# Substitutions in a nanobody modelled against a response regulator of citrate/malate metabolism

The starting design was a 122-residue nanobody (VHH), modelled with all three CDRs against a Cytophagales response regulator of citrate/malate metabolism, or possibly one domain of that protein. No experiment underlies this account: the structures and binding outcomes alike are predictions.

Target sequence: MVLTCGLIEYEPLSVSLMEQYIGRTPGLELVWTCGSAEEAHTHLERYNPDLVFWEVRTLPAAVASILLPIVKYHAGIIVTSAYFPDMIEGLPFRALDYLHKPFSYQQFLRSIDQYRFPPTD

Starting nanobody sequence: QVQLVESGGGLVQAGASLRLSCAASGSILDYPFAVLGWYRQAPGKQRELVAAITNLLGTTNYADSVKGRFTISRDRAKNMVYLQMNSLKPEDTAVYYCNFRFRSGRLDYESWGQGTQVTVSS

A model of the two together, with the target as the first chain:
């Protein structure tokens, strides 16, 4: 019983840190990593993971129109960014959580864990 | 497959305390993103959530009717889930079930214990 993860991350050191966090965590499996929206489209079509860690590097945030049919209904997107969450507008999906850089391993785990509750009633 | 066995139910007076235990088969350490829970079902009623705890970080969630009186916990090393029930009321009378659940986009796994009866007399 594992959660599958995809990573959209543009900076090599950030990729290495996220790969380390995912690799340390039993019950997570990294299924793809990419550094561009074009590459992300290919990966999401082939394998739509339970979680996608999606870096927002620029404001205003934008998602390529080719990705809209896939991400609009995705329930497992976690935004990562050097920007505070209130600065990030215009995403075509409701992010599960926002991770403001820099973030700790415990903050990473909490962003996943707190959304595992069963529905009330 | 996760098997669950509840214990600790019984007949008690209103205002008393009980501690329910649930033993899980295998190591729950292997399932950090599962949720452990207690549900209850009174005669003629739907099964309802009482309390849930996330396995890895131990974040809890409670039904409003039990907040402040009941406490869920788990011991990951012993594969145990507990429900401490204080200030018991007649309306707490039910069969209590331990639950293990893992949800992903590809799997919605759920396992239930056989249940343990709790009866609270006035």
């Amino acid at each position: 019983m594992v959660l599958t993860c995809g990573l959209i991350e543009y900076e090599p050191l950030s990729v290495s840190l996220m790969e380390q966090y995912i690799g340390r965590t039993p019950g997570l499996e990294l299924v793809w990593t990419c550094g561009s929206a074009e590459e992300a489209h290919t990966h999401l079509e082939r394998y739509n993971p339970d979680l996608v860690f999606w870096e927002v590097r620029t404001l205003p945030a934008a998602v390529a129109s080719i990705l809209l049919p896939i991400v609009k209904y995705h329930a497992g997107i976690i935004v990562t960014s050097a920007y505070f969450p209130d600065m990030i507008e215009g995403l075509p999906f409701r992010a599960l959580d926002y991770l403001h850089k820099p973030f700790s391993y415990q903050q990473f785990l909490r962003s996943i864990d707190q959304y595992r509750f069963p529905p009330t009633d | 497959q996760v098997q669950l066995v509840e214990s600790g139910g019984g007949l008690v007076q209103a205002g008393a305390s009980l501690r329910l235990s649930c033993a899980a088969s295998g190591s729950i350490l292997d399932y950090p993103f599962a949720v452990l829970g207690w549900y209850r079902q009174a005669p003629g009623k739907q099964r309802e959530l009482v309390a849930a705890i996330t396995n890895l970080l131990g974040t809890t969630n409670y039904a409003d009717s039990v907040k402040g009186r009941f406490t869920i916990s788990r011991d990951r090393a012993k594969n145990m889930v507990y429900l401490q029930m204080n200030s018991l009321k007649p309306e707490d009378t039910a069969v209590y079930y331990c639950n293990f659940r893992f949800r992903s986009g590809r799997l919605d796994y759920e396992s239930w214990g056989q249940g343990t009866q709790v009866t609270v007399s006035s």

Numbering is sequential along each chain and follows no antibody scheme. CDR1 placed Phe33 among the target's Leu3, Thr25, Gly27, Leu28 and Ile112. CDR2 lay along the target helix bearing Leu109 and Asp113 and reached Phe117 beyond it. CDR3 gathered aromatic rings around the target's N-terminus and made backbone hydrogen bonds to its Asp50 and Arg116.

Each round introduced substitutions into the best nanobody so far, called the parent, and the variant was compared with it.

## 1. p.Leu56Lys and p.Ser104Asn

Leu56 in CDR2 rested against target Leu109, while Ser104 in CDR3 only grazed target Val2, Leu3, Asp50 and Arg116. The pair seemed to diminish predicted affinity, and the starting design remained the parent. The variant could not be placed reliably, so its contacts were unknown. Lysine may have been a poor partner for the nonpolar Leu109, although the larger asparagine could also have contributed.

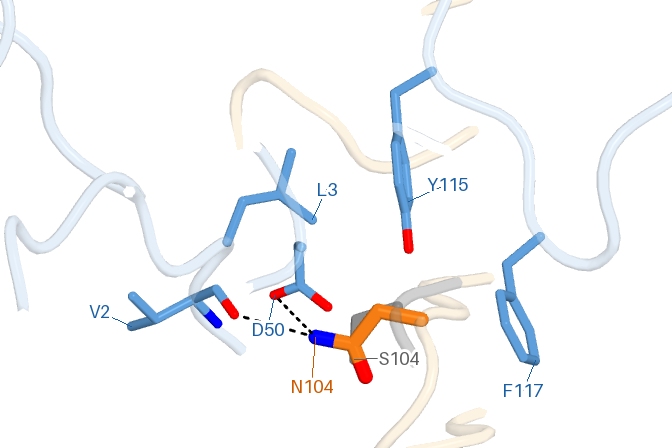
p.Ser104Asn is shown with the old side chain in gray, the new in orange and target Val2, Leu3, Asp50, Tyr115 and Phe117 in blue. Throughout, dashed lines are the polar contacts of just the one model drawn; the description keeps to bonds found in a majority of the models.

## 2. p.Val35Ala, p.Thr54Ser and p.Thr59Glu

Val35 in CDR1 touched target Arg116. In CDR2, Thr54 hydrogen-bonded to target Asp113, and both threonines met target Phe117. This combination was flagged as probably binding far more loosely than the parent and was dropped. No dependable complex emerged. Alanine and serine offered less nonpolar surface, and glutamate may have brought an unfavorable negative charge near Asp113.

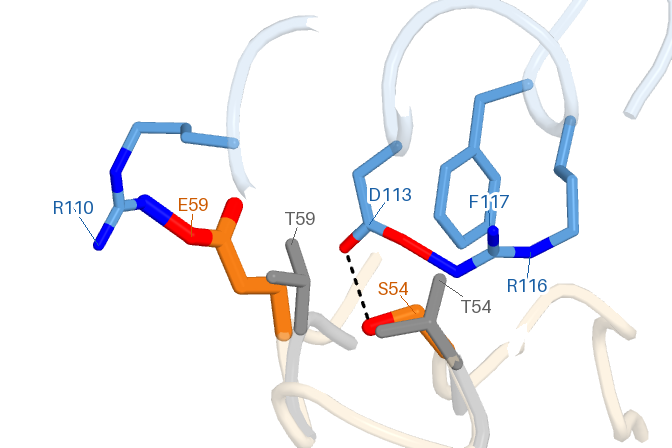
p.Thr54Ser and p.Thr59Glu are shown with target Arg110, Asp113, Arg116 and Phe117.

## 3. p.Phe102Lys and p.Tyr109His

In CDR3, Phe102 covered target Met1, Val2 and Leu3, and Tyr109 also leaned on Met1. The variant was predicted to be a much weaker binder than the parent and was set aside. Its position on the target was uncertain. A charged chain and a smaller, more polar ring probably made poor cover for this hydrophobic N-terminus.

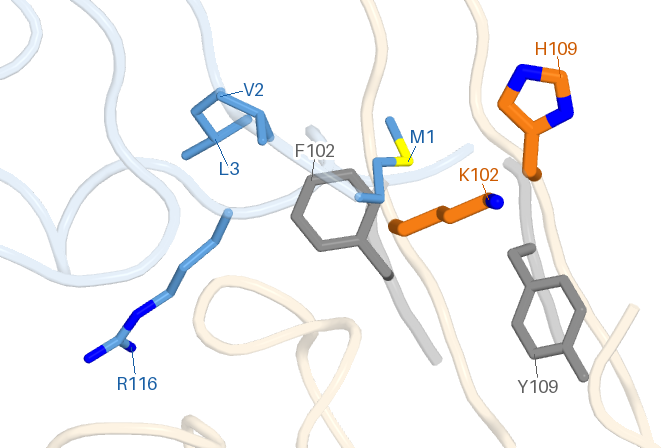
p.Phe102Lys and p.Tyr109His appear beside target Met1, Val2, Leu3 and Arg116.

## 4. p.Phe33Met and p.Phe102Met

Phe33 in CDR1 nestled among target Leu3, Thr25, Gly27, Leu28 and Ile112, with its backbone hydrogen-bonded to Arg116. Phe102 in CDR3 shared the contact with target Leu3. When both became methionine, modelled binding declined sharply, and the parent was kept. No binding mode could be trusted. Because methionine is also nonpolar, the result suggested that ring shape or rigidity mattered at one or both positions.

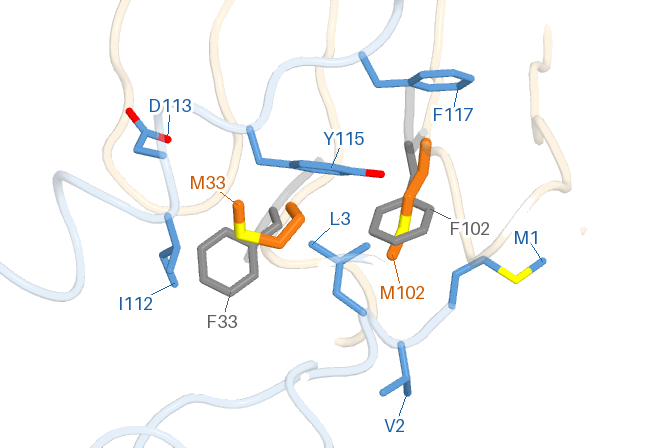
p.Phe33Met and p.Phe102Met are drawn with target residues including Met1, Val2, Leu3 and Ile112.

## 5. p.Thr54Tyr and p.Leu56Ala

These CDR2 positions faced the target helix, Thr54 hydrogen-bonding to its Asp113 and Leu56 touching its Leu109. Predicted binding by the variant trailed far behind that of the parent, and neither change was retained. The complex was poorly defined. Tyrosine may have been too long for the space beside target Asp113 and Phe117, and alanine too short to reach Leu109.

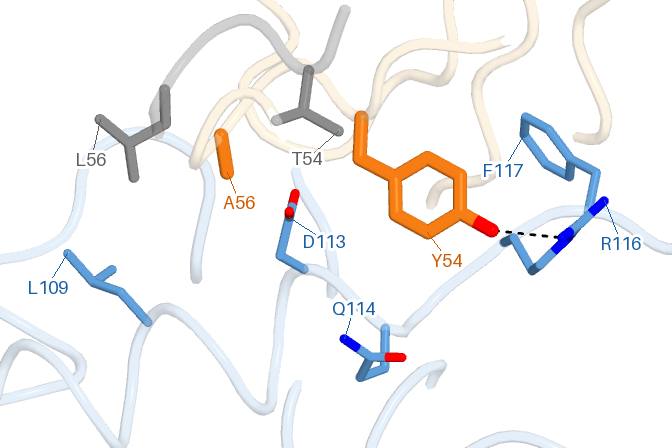
p.Thr54Tyr and p.Leu56Ala are shown near target Leu109, Asp113, Gln114, Arg116 and Phe117.

## 6. p.Thr54Asp and p.Ser104Gly

Thr54 in CDR2 offered its hydroxyl to target Asp113, whereas Ser104 in CDR3 made only glancing contact near target Leu3 and Asp50. The substitutions seemed to reduce computed affinity greatly and were discarded. The variant had no reliable placement. Aspartate would have set one carboxylate against another in place of a hydrogen bond, and glycine may have loosened CDR3.

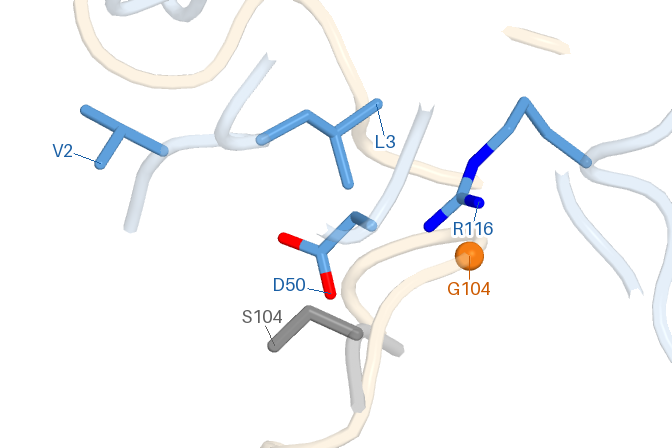
p.Ser104Gly is overlaid on the parent's pose, with target Val2, Leu3, Asp50 and Arg116.

## 7. p.Phe100Ser and p.Phe102Ser

Both CDR3 rings lay against target Met1, with Phe102 extending to Val2 and Leu3. The double substitution was flagged as probably a far looser binder, leaving the parent unchanged. No convincing arrangement of the two proteins was found. Small polar serines would presumably have left the target's nonpolar N-terminus exposed.

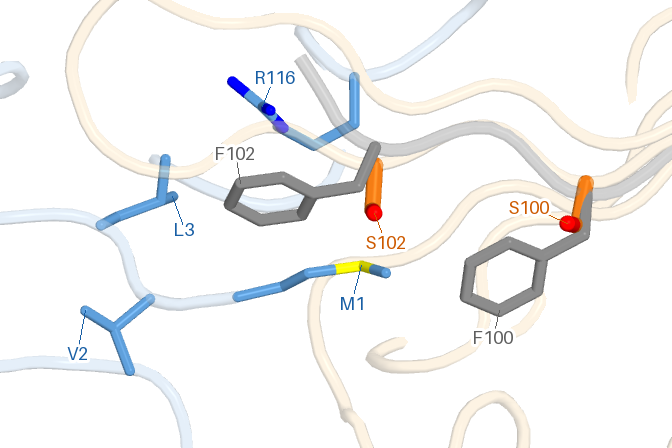
p.Phe100Ser and p.Phe102Ser are overlaid on the parent's pose beside target Met1, Val2, Leu3 and Arg116.

## 8. p.Arg103Met and p.Ser104Trp

In CDR3, Arg103 hydrogen-bonded through its backbone to target Arg116, and Ser104 brushed target Val2, Leu3, Asp50 and Arg116. This variant was expected to bind much more weakly than the parent and was not carried forward. Its contacts could not be assigned. Methionine could in principle have kept the backbone bond, so crowding by tryptophan was a plausible but untested explanation.

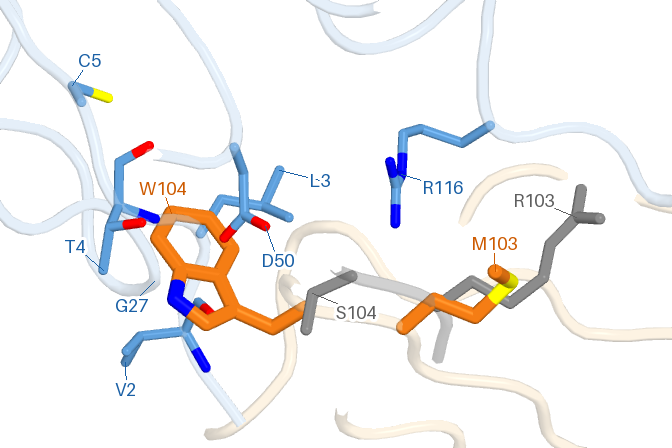
p.Arg103Met and p.Ser104Trp are laid onto the parent's pose, with target residues including Val2, Leu3, Asp50 and Arg116.

## 9. p.Phe33Leu and p.Phe102Val

Phe33 in CDR1 occupied the patch around target Leu28 and Ile112, and Phe102 in CDR3 spanned target Met1 to Leu3. With these branched aliphatic residues introduced, predicted binding fell steeply, so the parent stood. The interface was again unresolved. As with the methionines, hydrophobicity alone appeared insufficient, though the two positions could not be judged separately.

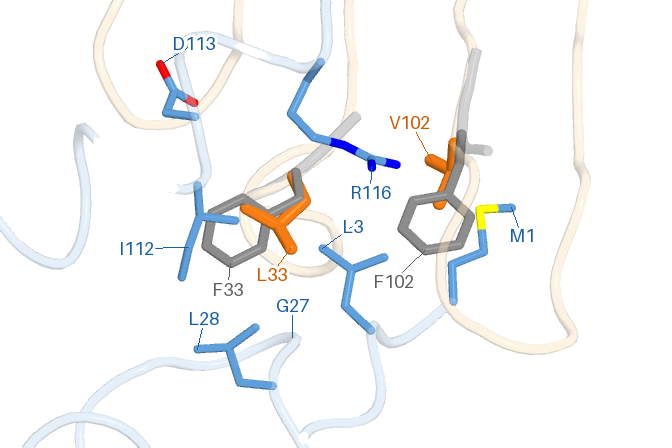
p.Phe33Leu and p.Phe102Val are superposed on the parent's pose, with target residues including Met1, Leu3, Leu28 and Ile112.

## 10. p.Phe102Gln and p.Ser104Phe

Phe102 covered target Met1, Val2 and Leu3, while Ser104, nearby in CDR3, skimmed the same segment. Computed binding by the variant fell far short of the parent's, and it was rejected. No credible complex was obtained. A ring at position 104 apparently could not replace the one at 102, and may itself have crowded the interface.

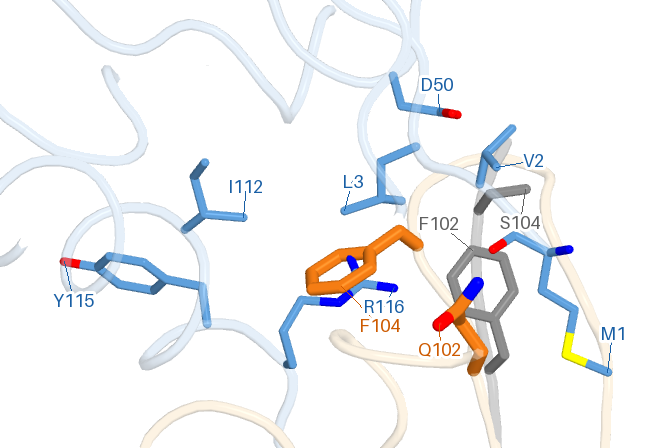
p.Phe102Gln and p.Ser104Phe are laid onto the parent's pose near target residues including Met1, Val2, Leu3 and Asp50.

## 11. p.Leu57Pro and p.Asn61Asp

In CDR2, Leu57 lay across target Leu109, Arg110 and Asp113, and Asn61 touched target Phe117. The changes seemed to lower predicted affinity markedly and were not kept. The variant's orientation remained in doubt. Proline may have distorted the loop, and aspartate may have been costly to shield from water beside an aromatic ring.

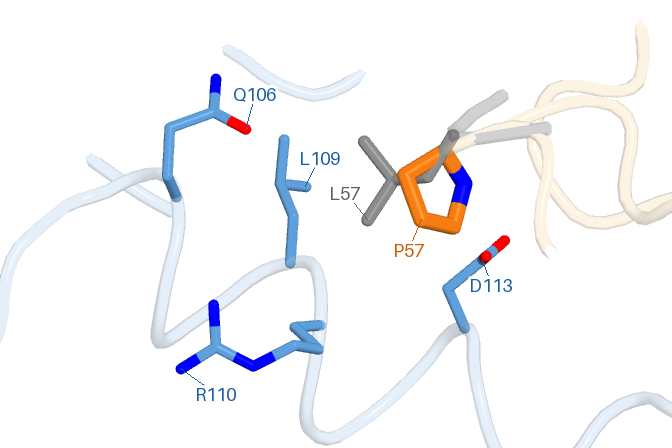
p.Leu57Pro is overlaid on the parent's pose with target Gln106, Leu109, Arg110 and Asp113.

## 12. p.Leu57Ile and p.Arg106Lys

Leu57 in CDR2 contacted target Leu109, Arg110 and Asp113, while Arg106 in CDR3 scarcely reached target Thr4, Tyr47 and Asp50. The variant was flagged as probably a tighter binder and became the new parent. Ile57 kept the same partners, and Lys106 lay against target Tyr47 and hydrogen-bonded to it. Either that new bond or a better fit of isoleucine on the helix could have accounted for the gain.

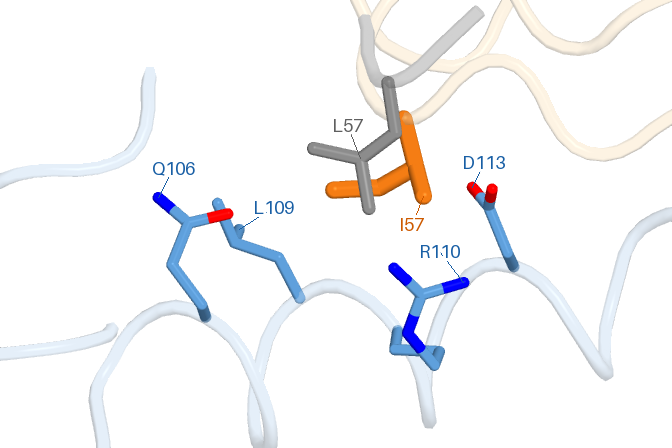
p.Leu57Ile is shown against target Gln106, Leu109, Arg110 and Asp113.

## 13. p.Ile57Leu and p.Thr59Arg

In the new parent's CDR2, Ile57 rested on target Leu109, Arg110 and Asp113, and Thr59 hydrogen-bonded to Asp113 while touching Phe117. The variant was predicted to be a far weaker binder, and the round 12 design stayed as parent. It could not be positioned with any certainty. The contacts did not explain this, since leucine had fitted in the starting design and arginine would ordinarily complement an aspartate.

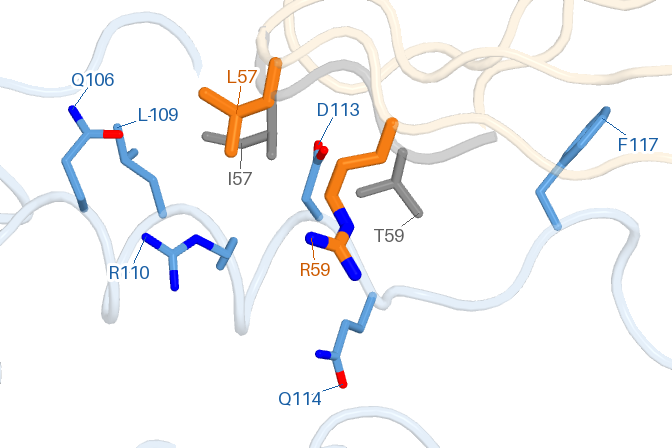
p.Ile57Leu and p.Thr59Arg are drawn with target Gln106, Leu109, Arg110, Asp113, Gln114 and Phe117.

## 14. p.Thr59Arg, p.Gly105Asn and p.Lys106Arg

Thr59 in CDR2 met target Asp113 and Phe117. In CDR3, the Gly105 backbone hydrogen-bonded to target Asp50, and Lys106 to target Tyr47. When the three substitutions were introduced, predicted binding improved greatly, and this variant became the parent.

Arg59 formed a salt bridge with target Asp113, hydrogen-bonded to the Arg110 backbone and lay along Gln114 and Phe117. Asn105 kept the backbone bond to target Asp50 and added hydrogen bonds to Arg116 and the backbones of Asn48 and Pro49. The restored Arg106 hardly reached target Tyr47. Elsewhere, the nanobody's Val35, Ala52 and framework Leu49 gained contact with target Pro119, while its Phe33, Val35 and Thr54 lost their contacts with target Arg116.

The new polar bonds plausibly outweighed these losses, but no substitution was tested alone. Given round 13, any benefit of Arg59 apparently depended on its context, perhaps Ile57 or Asn105.

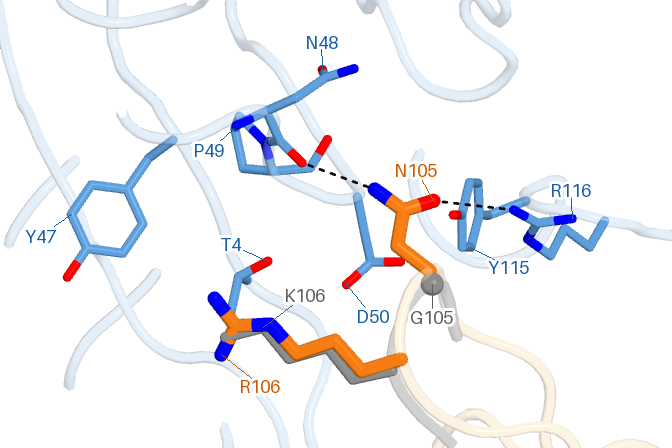
p.Gly105Asn and p.Lys106Arg are shown with target residues including Tyr47, Asn48, Pro49, Asp50 and Arg116.

## 15. p.Arg59Met and p.Asn61Phe

In CDR2, Arg59 engaged target Asp113 and the Arg110 backbone, and Asn61 touched target Phe117 and Pro118. Modelled binding by the variant lagged far behind that of the parent, which was retained.

Met59 still touched target Asp113 and Phe117 but made neither the salt bridge nor the hydrogen bond, and Phe61 met only Phe117. The nanobody's Asp30 gained a backbone bond to target Met1, and Phe33 and Val35 regained target Arg116. However, Leu56 left target Leu109, Phe102 left target Val2, and Asn105 lost its bond to target Arg116. Nonpolar surface probably could not replace the charge pairing, although the bulk of Phe61 may also have shifted the interface.

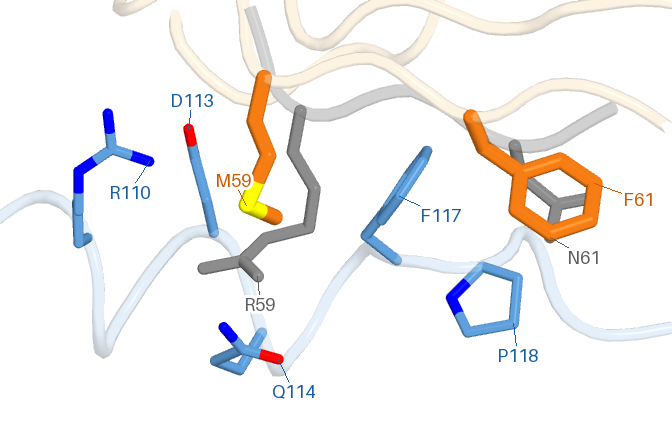
p.Arg59Met and p.Asn61Phe appear with target Arg110, Asp113, Gln114, Phe117 and Pro118.

## 16. p.Phe33Val and p.Arg101Gln

Phe33 in CDR1 reached target Leu3, Thr25, Gly27, Leu28 and Ile112, whereas Arg101 in CDR3 only brushed target Thr120 and Asp121. The pair seemed to diminish predicted affinity substantially and was discarded. Val33 retained only target Leu3, Gln101 made no persistent contact, and the nanobody's Leu49 lost target Pro119. Valine was probably too small to fill the site, though losing a positive charge near the target's acidic C-terminus may have added to the effect.

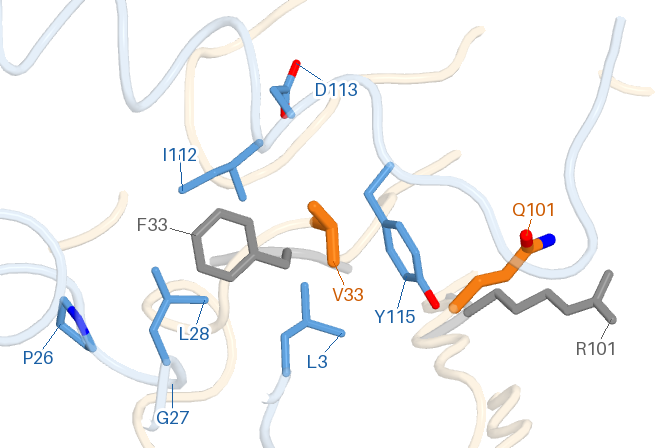
p.Phe33Val and p.Arg101Gln are shown with target residues including Leu3, Gly27, Leu28 and Ile112.

## 17. p.Phe33Pro and p.Asn105Asp

Phe33 in CDR1 sat among target Leu3, Leu28 and Ile112, and Asn105 in CDR3 hydrogen-bonded to target Asn48, Pro49, Asp50 and Arg116. The variant was flagged as probably binding far more loosely, and the parent was kept. No trustworthy complex was obtained. Proline would have removed the ring's broad contact and constrained CDR1. Aspartate, unable to donate side-chain hydrogen bonds to backbone carbonyls, may also have been repelled by Asp50.

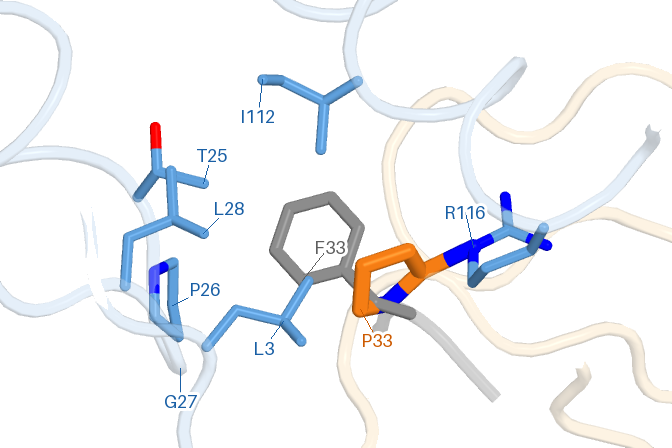
p.Phe33Pro is drawn with target Leu3, Thr25, Pro26, Gly27, Leu28, Ile112 and Arg116.

## The resulting design and the target's preferences

The best design came from round 14. It differed from the start by p.Leu57Ile, p.Thr59Arg and p.Gly105Asn, position 106 having returned to arginine. It was predicted to bind far better than the starting design, with a confidently modelled interface.

Final nanobody sequence: QVQLVESGGGLVQAGASLRLSCAASGSILDYPFAVLGWYRQAPGKQRELVAAITNLIGRTNYADSVKGRFTISRDRAKNMVYLQMNSLKPEDTAVYYCNFRFRSNRLDYESWGQGTQVTVSS

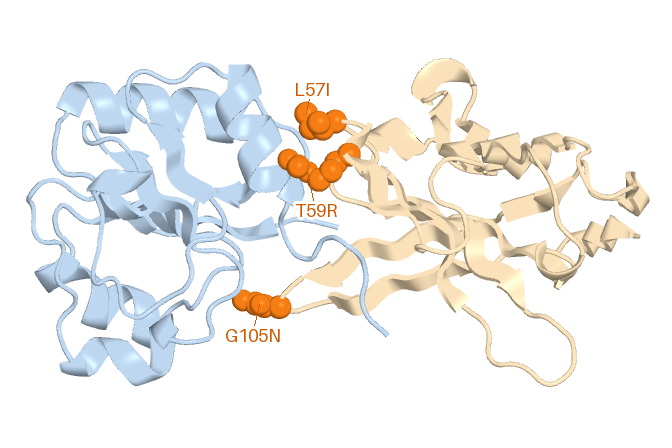
The whole final complex is shown with the target in pale blue, the nanobody in pale orange and side chains that differ from the start as orange spheres.

The predictions favored aromatic cover for the target's nonpolar surface: Phe33 against the patch formed by Leu3, Leu28 and Ile112, and Phe102 over Met1 to Leu3, supported by Phe100 and Tyr109. Along the target helix, they favored aliphatic Leu56 and Ile57 at Leu109 and a compact hydrogen-bond donor, Thr54, at Asp113. In that setting, the best design paired Arg59 with target Asp113 and used the neutral amide of Asn105 to link the target's Asn48 to Asp50 loop with Arg116. The nanobody's Val35, Leu49, Ala52 and Asn61 lined the target's tail from Phe117 to Pro119.

The predictions disfavored variants that replaced Phe33 or Phe102, even with other hydrophobic residues, put acidic side chains near target Asp113 or Asp50, introduced proline at nanobody position 33 or 57, or altered the small Ser104. Because every round combined substitutions, these preferences remained inferences about combinations, and even Arg59 was favored in only one of the two settings in which it was introduced.